# Side-chain preferences of a nanobody against an LTXXQ motif family protein

The nanobody covers a helical surface of its target, an LTXXQ motif family protein. A hydrophobic patch edged by lysines adjoins a polar, glutamine-bearing centre, beyond which a flat stretch formed by glycines leads to an acidic edge.

Target sequence: MHLTPEQLEQVNSEVKRFATDLNLSSDQKEKLQTAFQDARGKLGDYMKDHPGITKADIVKEVSGQRDQIRKRVVNFLNPDQLKKWDSEIAKAKDFLGHHMA

Starting nanobody: QVQLQESGGGLVQAGGSLRLSCTTSGRTYSIHSVSWFRQAPGEEREFVGAITTILEDTDYADSVKGRFTISRDNAKNTFYLQMNSLKTEDTAVYYCAANLKGRSRRPEDYDYWGQGTQVTVSS

Predicted complex (target, then binder):
Amino acid sequence: MHLTPEQLEQVNSEVKRFATDLNLSSDQKEKLQTAFQDARGKLGDYMKDHPGITKADIVKEVSGQRDQIRKRVVNFLNPDQLKKWDSEIAKAKDFLGHHMA
Amino acid sequence: QVQLQESGGGLVQAGGSLRLSCTTSGRTYSIHSVSWFRQAPGEEREFVGAITTILEDTDYADSVKGRFTISRDNAKNTFYLQMNSLKTEDTAVYYCAANLKGRSRRPEDYDYWGQGTQVTVSS
């Protein structure tokens, strides 16, 4: 199971929407960029190393990367931003589940 | 790891427009930001602008604000520099460069560079 270019653009668009909706400062934007870049790198390397990966394996790995990102954003988002973050992540999981099925 | 290649340079009249392309290859998912620099003969490399790869947050040198725009085509791993209202002072070799760790206006912070493309603006 492989993500299409359209699915990857959709994910990037949602990350940009998060940054706008949370009214991130320049410093917060840099930290968020780094968090997502690290996750993207690890997923890219994992998929490269496991060419026979299944849908279930992808979902598990994405969930793990999402959890790691949350551990990082707790360190720089204020409580109101974090509440919005958790709400937007719930919407994004629902959206991706429908489009990746 | 990462390779960059510029294209689209050439000769253009003052007041004209030109779009440069920067195609990235290799481990492109590790790139934090792409920046454009330029260098005229006898000058140091000058920052032109930068874009981050996920949030697409941009930064421009004062000398090009309102005239130059950086954008991205994620599907093609290509970054663009749209140059409008060109002046003879914009004549230079233009470089794209990638930073894996952050965004900066300093050339020494960029890990990977293209070979450059000549832009010549005639009066």

Numbering is sequential along each chain and follows no antibody scheme. Initially, the binder's CDR1 loop reaches from the centre to target Asp45, CDR2 covers the patch around target Val15, Ala19 and Phe36, and CDR3 meets target Glu30. All structures and binding outcomes here are computed predictions, and none has been measured.

Round 1. The swaps Leu55Phe and Asp57Glu alter CDR2, where Leu55 lies against target Val15, Ala19, Lys29, Leu32 and Gln33, and Asp57 forms a salt bridge with target Lys29. The variant ranks higher and becomes the best design so far. Phe55 trades target Leu32 for Lys16, while Glu57 keeps the bridge and adds a hydrogen bond to target Ser26. A broader ring and a longer acid plausibly fit better, though their contributions cannot be separated.

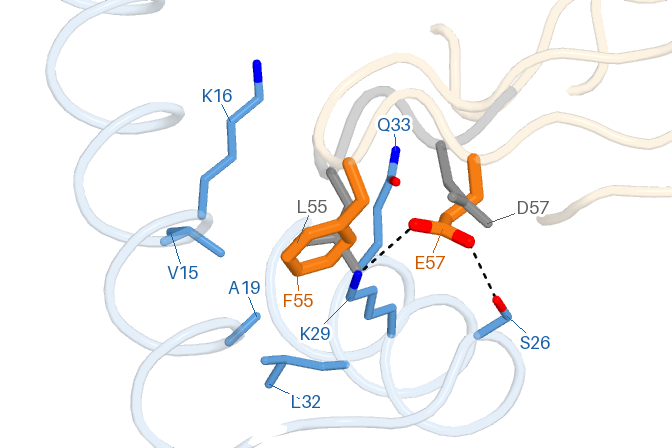
Leu55Phe and Asp57Glu near target Val15, Ser26 and Lys29, with old side chains gray, new ones orange and target residues blue. In every panel, a dashed line is a polar contact in that particular model; the discussion ignores those that don't recur across predictions.

Round 2. Ser30Tyr in CDR1 and Glu56Arg in CDR2 replace residues that only graze target Gln37 and Lys16, respectively. The pair is predicted to weaken binding greatly, and no reliable pose emerges. Tyrosine may be too bulky, or arginine may repel target Lys16, but no contacts are available to test either idea.

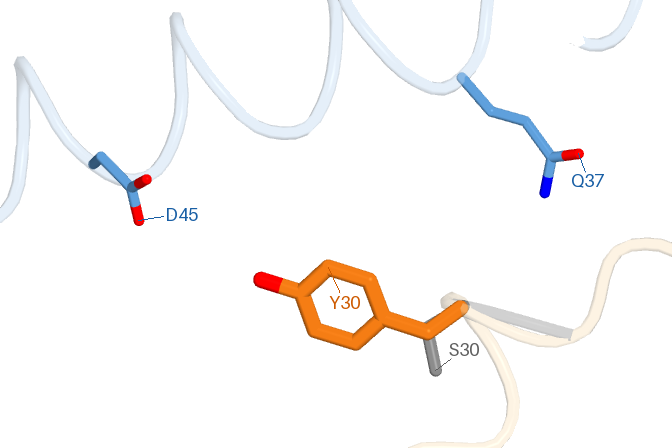
Ser30Tyr, overlaid on the earlier design's pose, with target Gln37 and Asp45.

Round 3. Ile54Tyr changes a CDR2 residue nestled among target Asn12, Val15, Gln33, Phe36 and Gln37, and Arg103Asn changes a CDR3 residue with a backbone hydrogen bond to target Glu30. The ranking is essentially unchanged, and neither swap is kept. Tyr54 gives up target Asn12 and Val15, while Asn103 retains the backbone bond. New contacts from binder His32 may offset the losses.

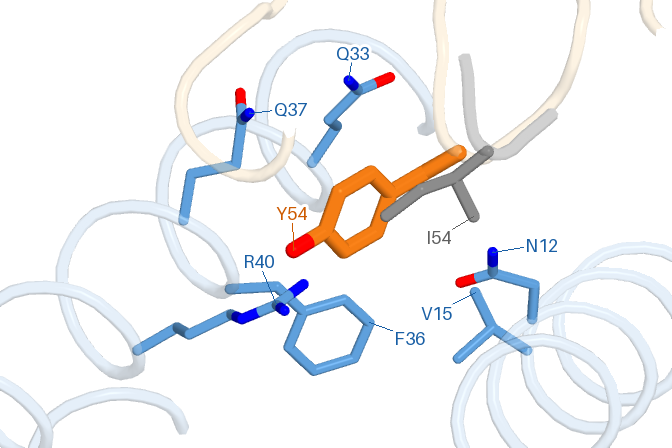
Ile54Tyr among target Val15, Gln33, Phe36 and Gln37.

Round 4. His32Arg is paired with Phe55Leu. In CDR1, His32 packs and hydrogen-bonds with target Gln33 and Thr34, while Phe55 covers the hydrophobic patch. The result is expected to be a weaker binder and is dropped. Arg32 gains a salt bridge to target Glu30 but loses Thr34, and Leu55 touches the same residues as the ring did. The lost polar contact or the smaller hydrophobic surface could be responsible.

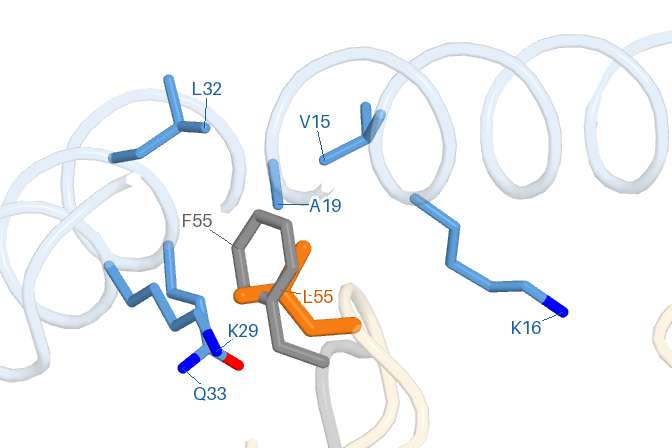
Phe55Leu beside target Val15, Lys16, Ala19 and Lys29.

Round 5. Ser30Arg and His32Asn replace the serine skimming target Gln37 and the histidine bonded to target Gln33 and Thr34. Together they are predicted to strengthen binding, and both are carried forward. Arg30 forms a salt bridge with target Asp45, Asn32 hydrogen-bonds to target Gln33, and binder Arg27 gains a bridge to target Asp49. Extra positive charge probably suits the acidic edge, although the compact amide may also contribute.

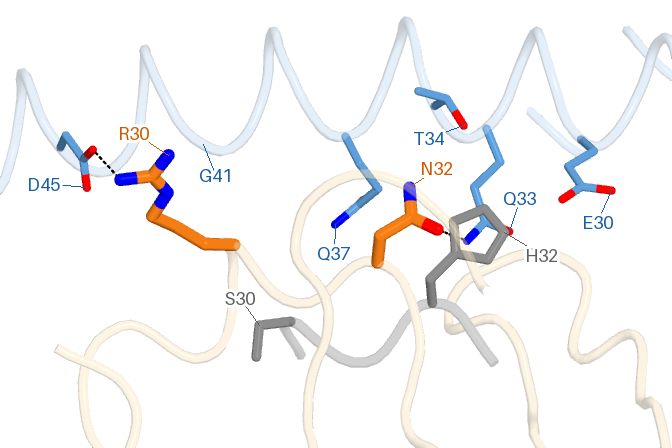
Ser30Arg and His32Asn with target Gln33, Thr34, Gln37 and Asp45.

Round 6. Thr52Gly removes a CDR2 side chain hydrogen-bonded to target Gln33, and Lys101Asn alters a CDR3 residue with a backbone hydrogen bond to target Thr34. This variant ranks higher and is now the best design so far. Both new residues make little contact, but binder Asn32 gains a hydrogen bond to target Thr34, and framework Lys76 meets target Glu9. Any benefit seems indirect, perhaps from letting the loops settle differently.

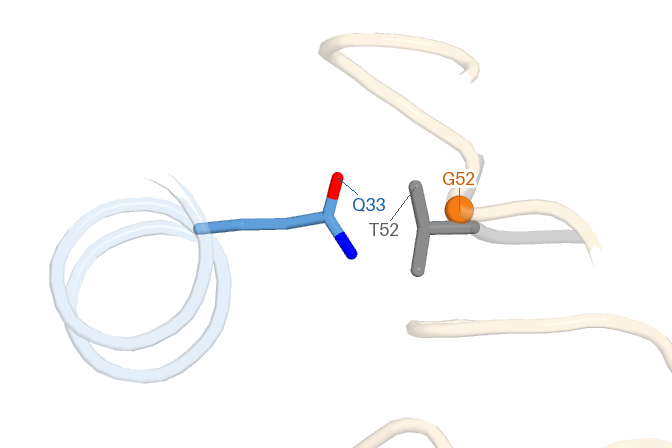
Thr52Gly next to target Gln33.

Round 7. Arg27Asn and Asn32Ile both fall in CDR1. Arg27 bridges target Asp45 and Asp49 and leans on Lys48, while Asn32 hydrogen-bonds to target Gln33 and Thr34. The variant ranks far lower and is set aside. It cannot be placed confidently on the target, so the loss of both a charge and a hydrogen-bonding side chain is only a plausible explanation.

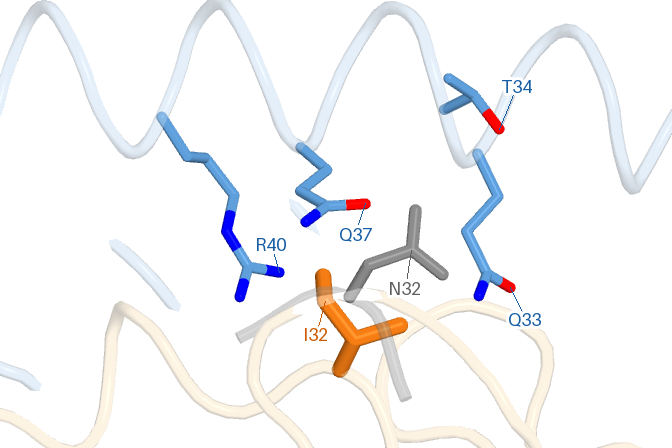
Asn32Ile with target Gln33, Thr34 and Gln37.

Round 8. Phe55Trp enlarges the ring on the hydrophobic patch, and Glu57His replaces the acid paired with target Lys29. A much weaker binder is expected, so neither is retained. Trp55 packs against the same residues but lacks the backbone hydrogen bond to target Gln33, and His57 merely brushes target Glu30. The missing salt bridge is a likely cost, possibly compounded by the larger ring.

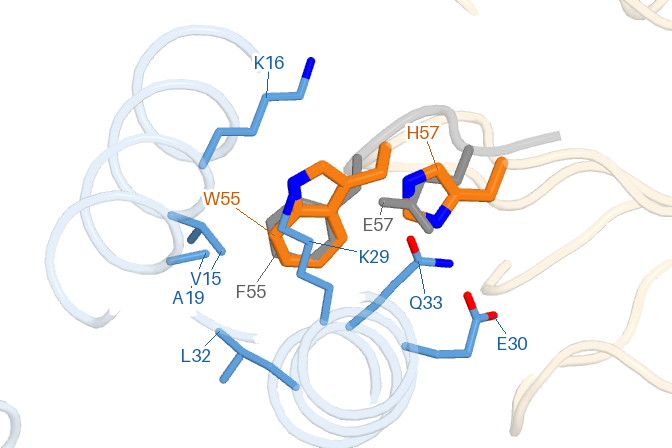
Phe55Trp and Glu57His near target Val15, Lys29, Glu30 and Gln33.

Round 9. Arg27Asn returns with Gly52His, replacing the arginine at the acidic edge and a glycine scarcely touching target Gln33. The swaps are predicted to weaken binding sharply and are discarded. His52 gains a hydrogen bond to target Glu30, but Asn27 makes no salt bridges, and binder Tyr29 loses its bonds to the backbone of target Gly44 and Asp45. A loosened CDR1 may outweigh the new central contact.

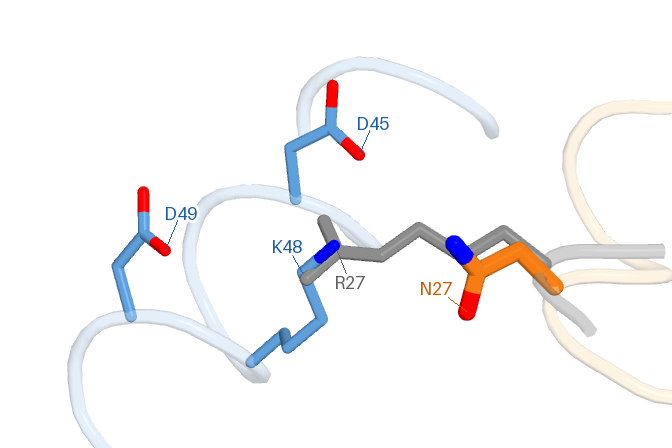
Arg27Asn facing target Asp45, Lys48 and Asp49.

Round 10. Arg27Gln removes the same bridging arginine, while Tyr29Val replaces a CDR1 ring that lies across target Arg40, Gly41, Gly44 and Asp45 and hydrogen-bonds there. The design ranks far below the best design so far. Gln27 hardly reaches target Lys48, and Val29 touches target Leu8 and Arg40 without covering the glycines. Glycines leave a helix backbone exposed, which probably favors a flat, hydroxyl-bearing ring over a short, branched side chain.

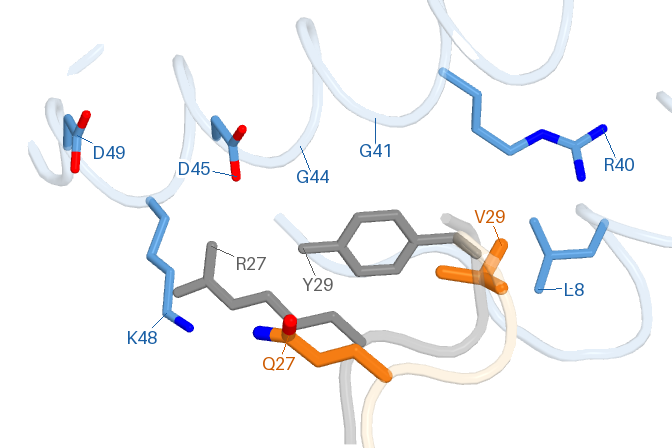
Arg27Gln and Tyr29Val with target Arg40, Gly41, Gly44, Asp45 and Asp49.

Round 11. Arg27Ser and Arg103Ser shorten two arginines, the first paired with target Asp45 and Asp49, the second with target Glu30. The variant is expected to be a weaker binder and is not kept. Neither serine preserves a salt bridge, and binder Tyr29 again loses its bonds to the backbone of target Gly44 and Asp45. Since round 3 tolerates a replacement of Arg103, position 27 is the likelier cause.

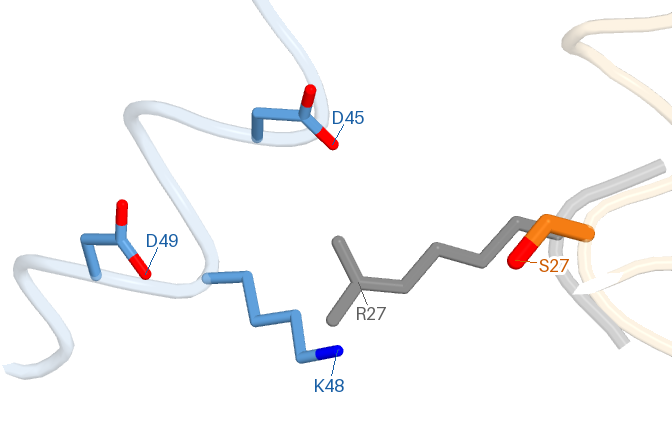
Arg27Ser opposite target Asp45, Lys48 and Asp49.

Round 12. Ile54Met and Glu57Tyr replace the isoleucine seated by target Val15 and Phe36 and the partner of target Lys29. This combination ranks much lower and is dropped. Met54 touches only target Phe36 and Arg40, Tyr57 finds no stable partner, and binder Ile31 and Asn32 lose backbone hydrogen bonds. Poorer packing and lost charge pairing in CDR2 may unsettle CDR1 as well.

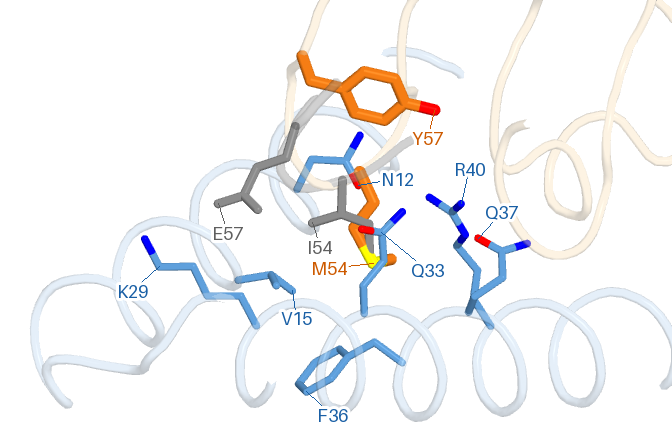
Ile54Met and Glu57Tyr with target Val15, Lys29, Phe36 and Arg40.

Round 13. Phe55Leu and Glu57Asp restore the starting residues at the positions contacting the hydrophobic patch and target Lys29. The reversal is predicted to weaken binding greatly and is not adopted. Leu55 keeps the ring's partners, but Asp57 barely reaches target Lys29, and binder Tyr29 loses contacts. The acid's length may matter, although aspartate does form the bridge in the starting design and leucine could share the blame.

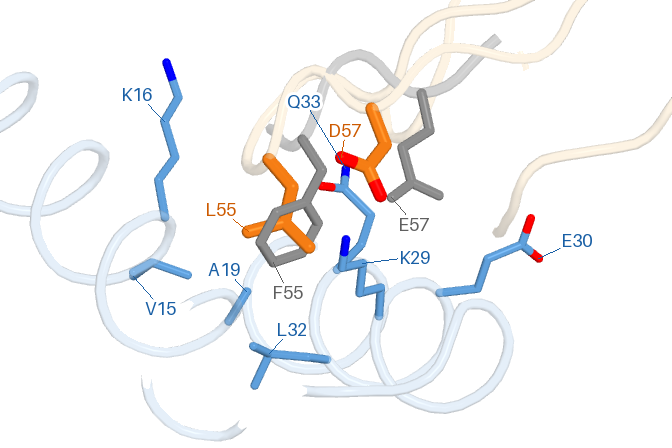
Phe55Leu and Glu57Asp beside target Val15, Ala19, Lys29 and Gln33.

Round 14. Asn32Tyr and Arg103Pro replace the amide bonded to target Gln33 and Thr34 and the arginine bridging target Glu30. The variant ranks far lower and is set aside. Tyr32 packs against the centre and bonds to target Gln33, but loses the backbone bond there and the hydrogen bond to Thr34. Pro103 touches target Glu30 without charge pairing. Crowding by the ring or a proline-constrained CDR3 could explain the drop.

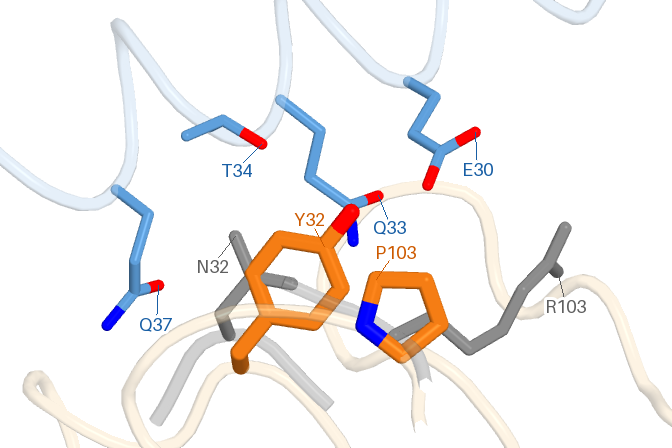
Asn32Tyr and Arg103Pro near target Glu30, Gln33, Thr34 and Gln37.

Round 15. Thr53Val alters a CDR2 residue in faint contact with target Asn12, Gln33 and Gln37, while Arg103Tyr replaces the partner of target Glu30. Predicted binding is about the same, and the best design so far stands. Val53 rests on target Gln37, and Tyr103 only grazes target Glu30. That salt bridge therefore appears dispensable, unless the valine compensates for it.

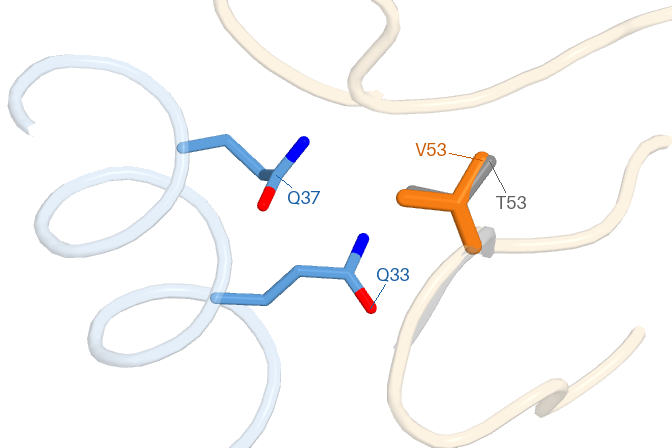
Thr53Val beside target Gln33 and Gln37.

Round 16. Arg27Tyr and Ile54His replace the arginine bridging target Asp45 and Asp49 and the isoleucine against target Val15 and Phe36. The result is expected to be a far weaker binder and is discarded. With no trustworthy pose, the reason remains conjecture, but removing a charge at the acidic edge while adding polarity at the hydrophobic patch may disturb both loops.

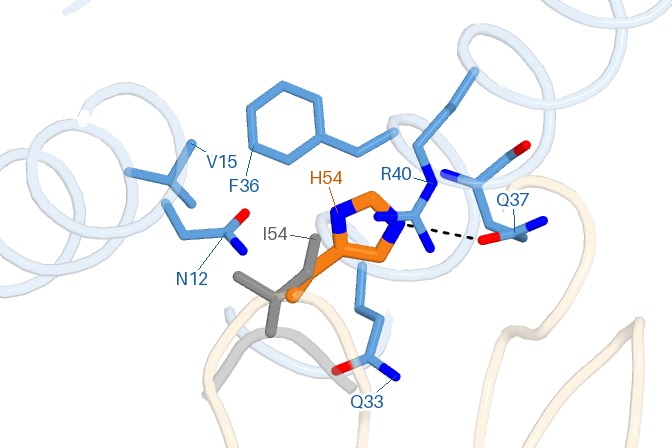
Ile54His among target Asn12, Val15, Phe36 and Gln37.

Round 17. Ile54Phe enlarges the residue beside target Val15 and Phe36, and Glu57Leu removes the acid paired with target Lys29. The pair ranks much lower and is not kept. Phe54 retains the isoleucine's contacts and adds target Lys16, whereas Leu57 lies against target Lys29 and Glu30 with no salt bridge. Binder Tyr29 also loses contacts. Added packing seems unable to replace the charge, though the ring may itself shift the pose.

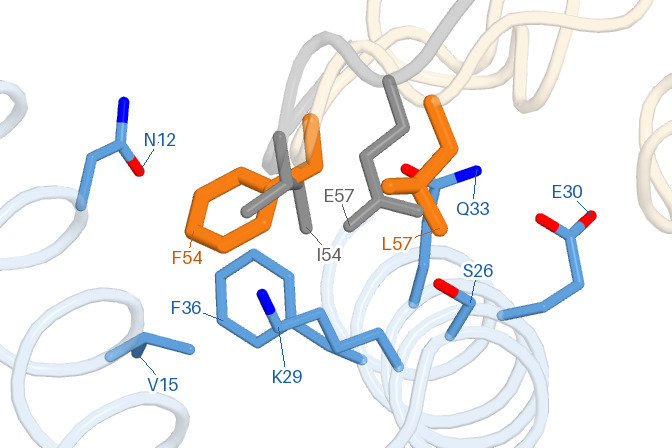
Ile54Phe and Glu57Leu with target Val15, Lys29, Glu30 and Phe36.

Round 18. Arg27Asn and Tyr29His change the residues covering the target's acidic edge and glycine stretch. They are predicted to weaken binding markedly and are dropped. Asn27 has no lasting contact, and His29 keeps target Gln37 and Arg40 but loses Gly41, Gly44 and Asp45. The smaller ring probably lacks tyrosine's reach, although its effect is entangled with the arginine's loss.

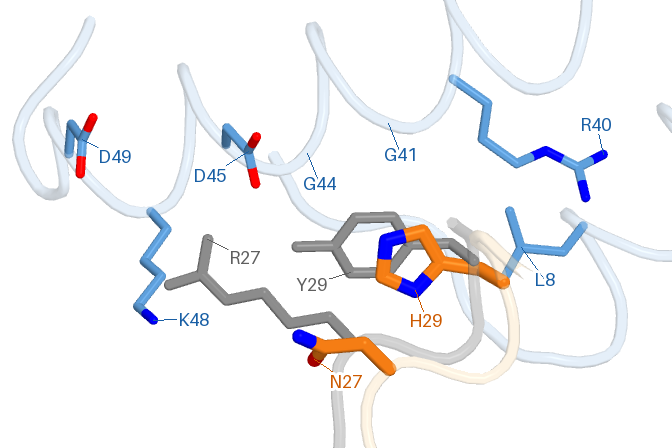
Arg27Asn and Tyr29His with target Arg40, Gly44, Asp45 and Asp49.

The best design overall comes from round 6 and ranks far higher than the start. It carries Ser30Arg, His32Asn, Thr52Gly, Leu55Phe, Asp57Glu and Lys101Asn, and its interface is confidently predicted.

Final nanobody: QVQLQESGGGLVQAGGSLRLSCTTSGRTYRINSVSWFRQAPGEEREFVGAIGTIFEETDYADSVKGRFTISRDNAKNTFYLQMNSLKTEDTAVYYCAANLNGRSRRPEDYDYWGQGTQVTVSS

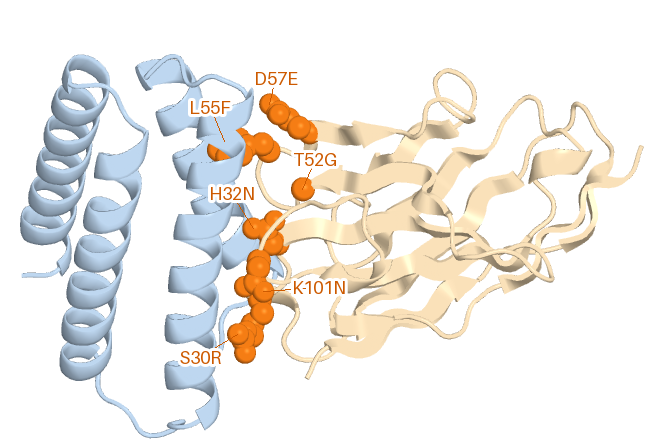
The final complex, with the target pale blue, the binder pale orange and side chains that differ from the start as orange spheres.

The predictions favor a binder whose CDR1 and CDR2 carry the interface. In CDR1, they favor arginines at 27 and 30 facing the target's acidic edge, tyrosine at 29 over target Gly41 and Gly44, and a compact polar residue such as asparagine at 32 to bond with target Gln33 and Thr34. In CDR2, they favor isoleucine at 54 and phenylalanine at 55 on the hydrophobic patch, with glutamate at 57 reaching target Lys29. Binder Gly52 and Asn101 are favored as a pair despite little direct contact, while positions 53 and 103 appear more permissive, and tyrosine at 54 is tolerated in one pairing.

Because the swaps come in pairs, each single-position preference is an inference. The most consistent warnings are against removing binder Arg27 or Glu57, since every variant that does so ranks lower. The predictions also discourage shrinking Tyr29, placing bulky or hydrophobic residues at 32, and exchanging Phe55 for leucine or tryptophan, even where the replacement appears to touch the same surface.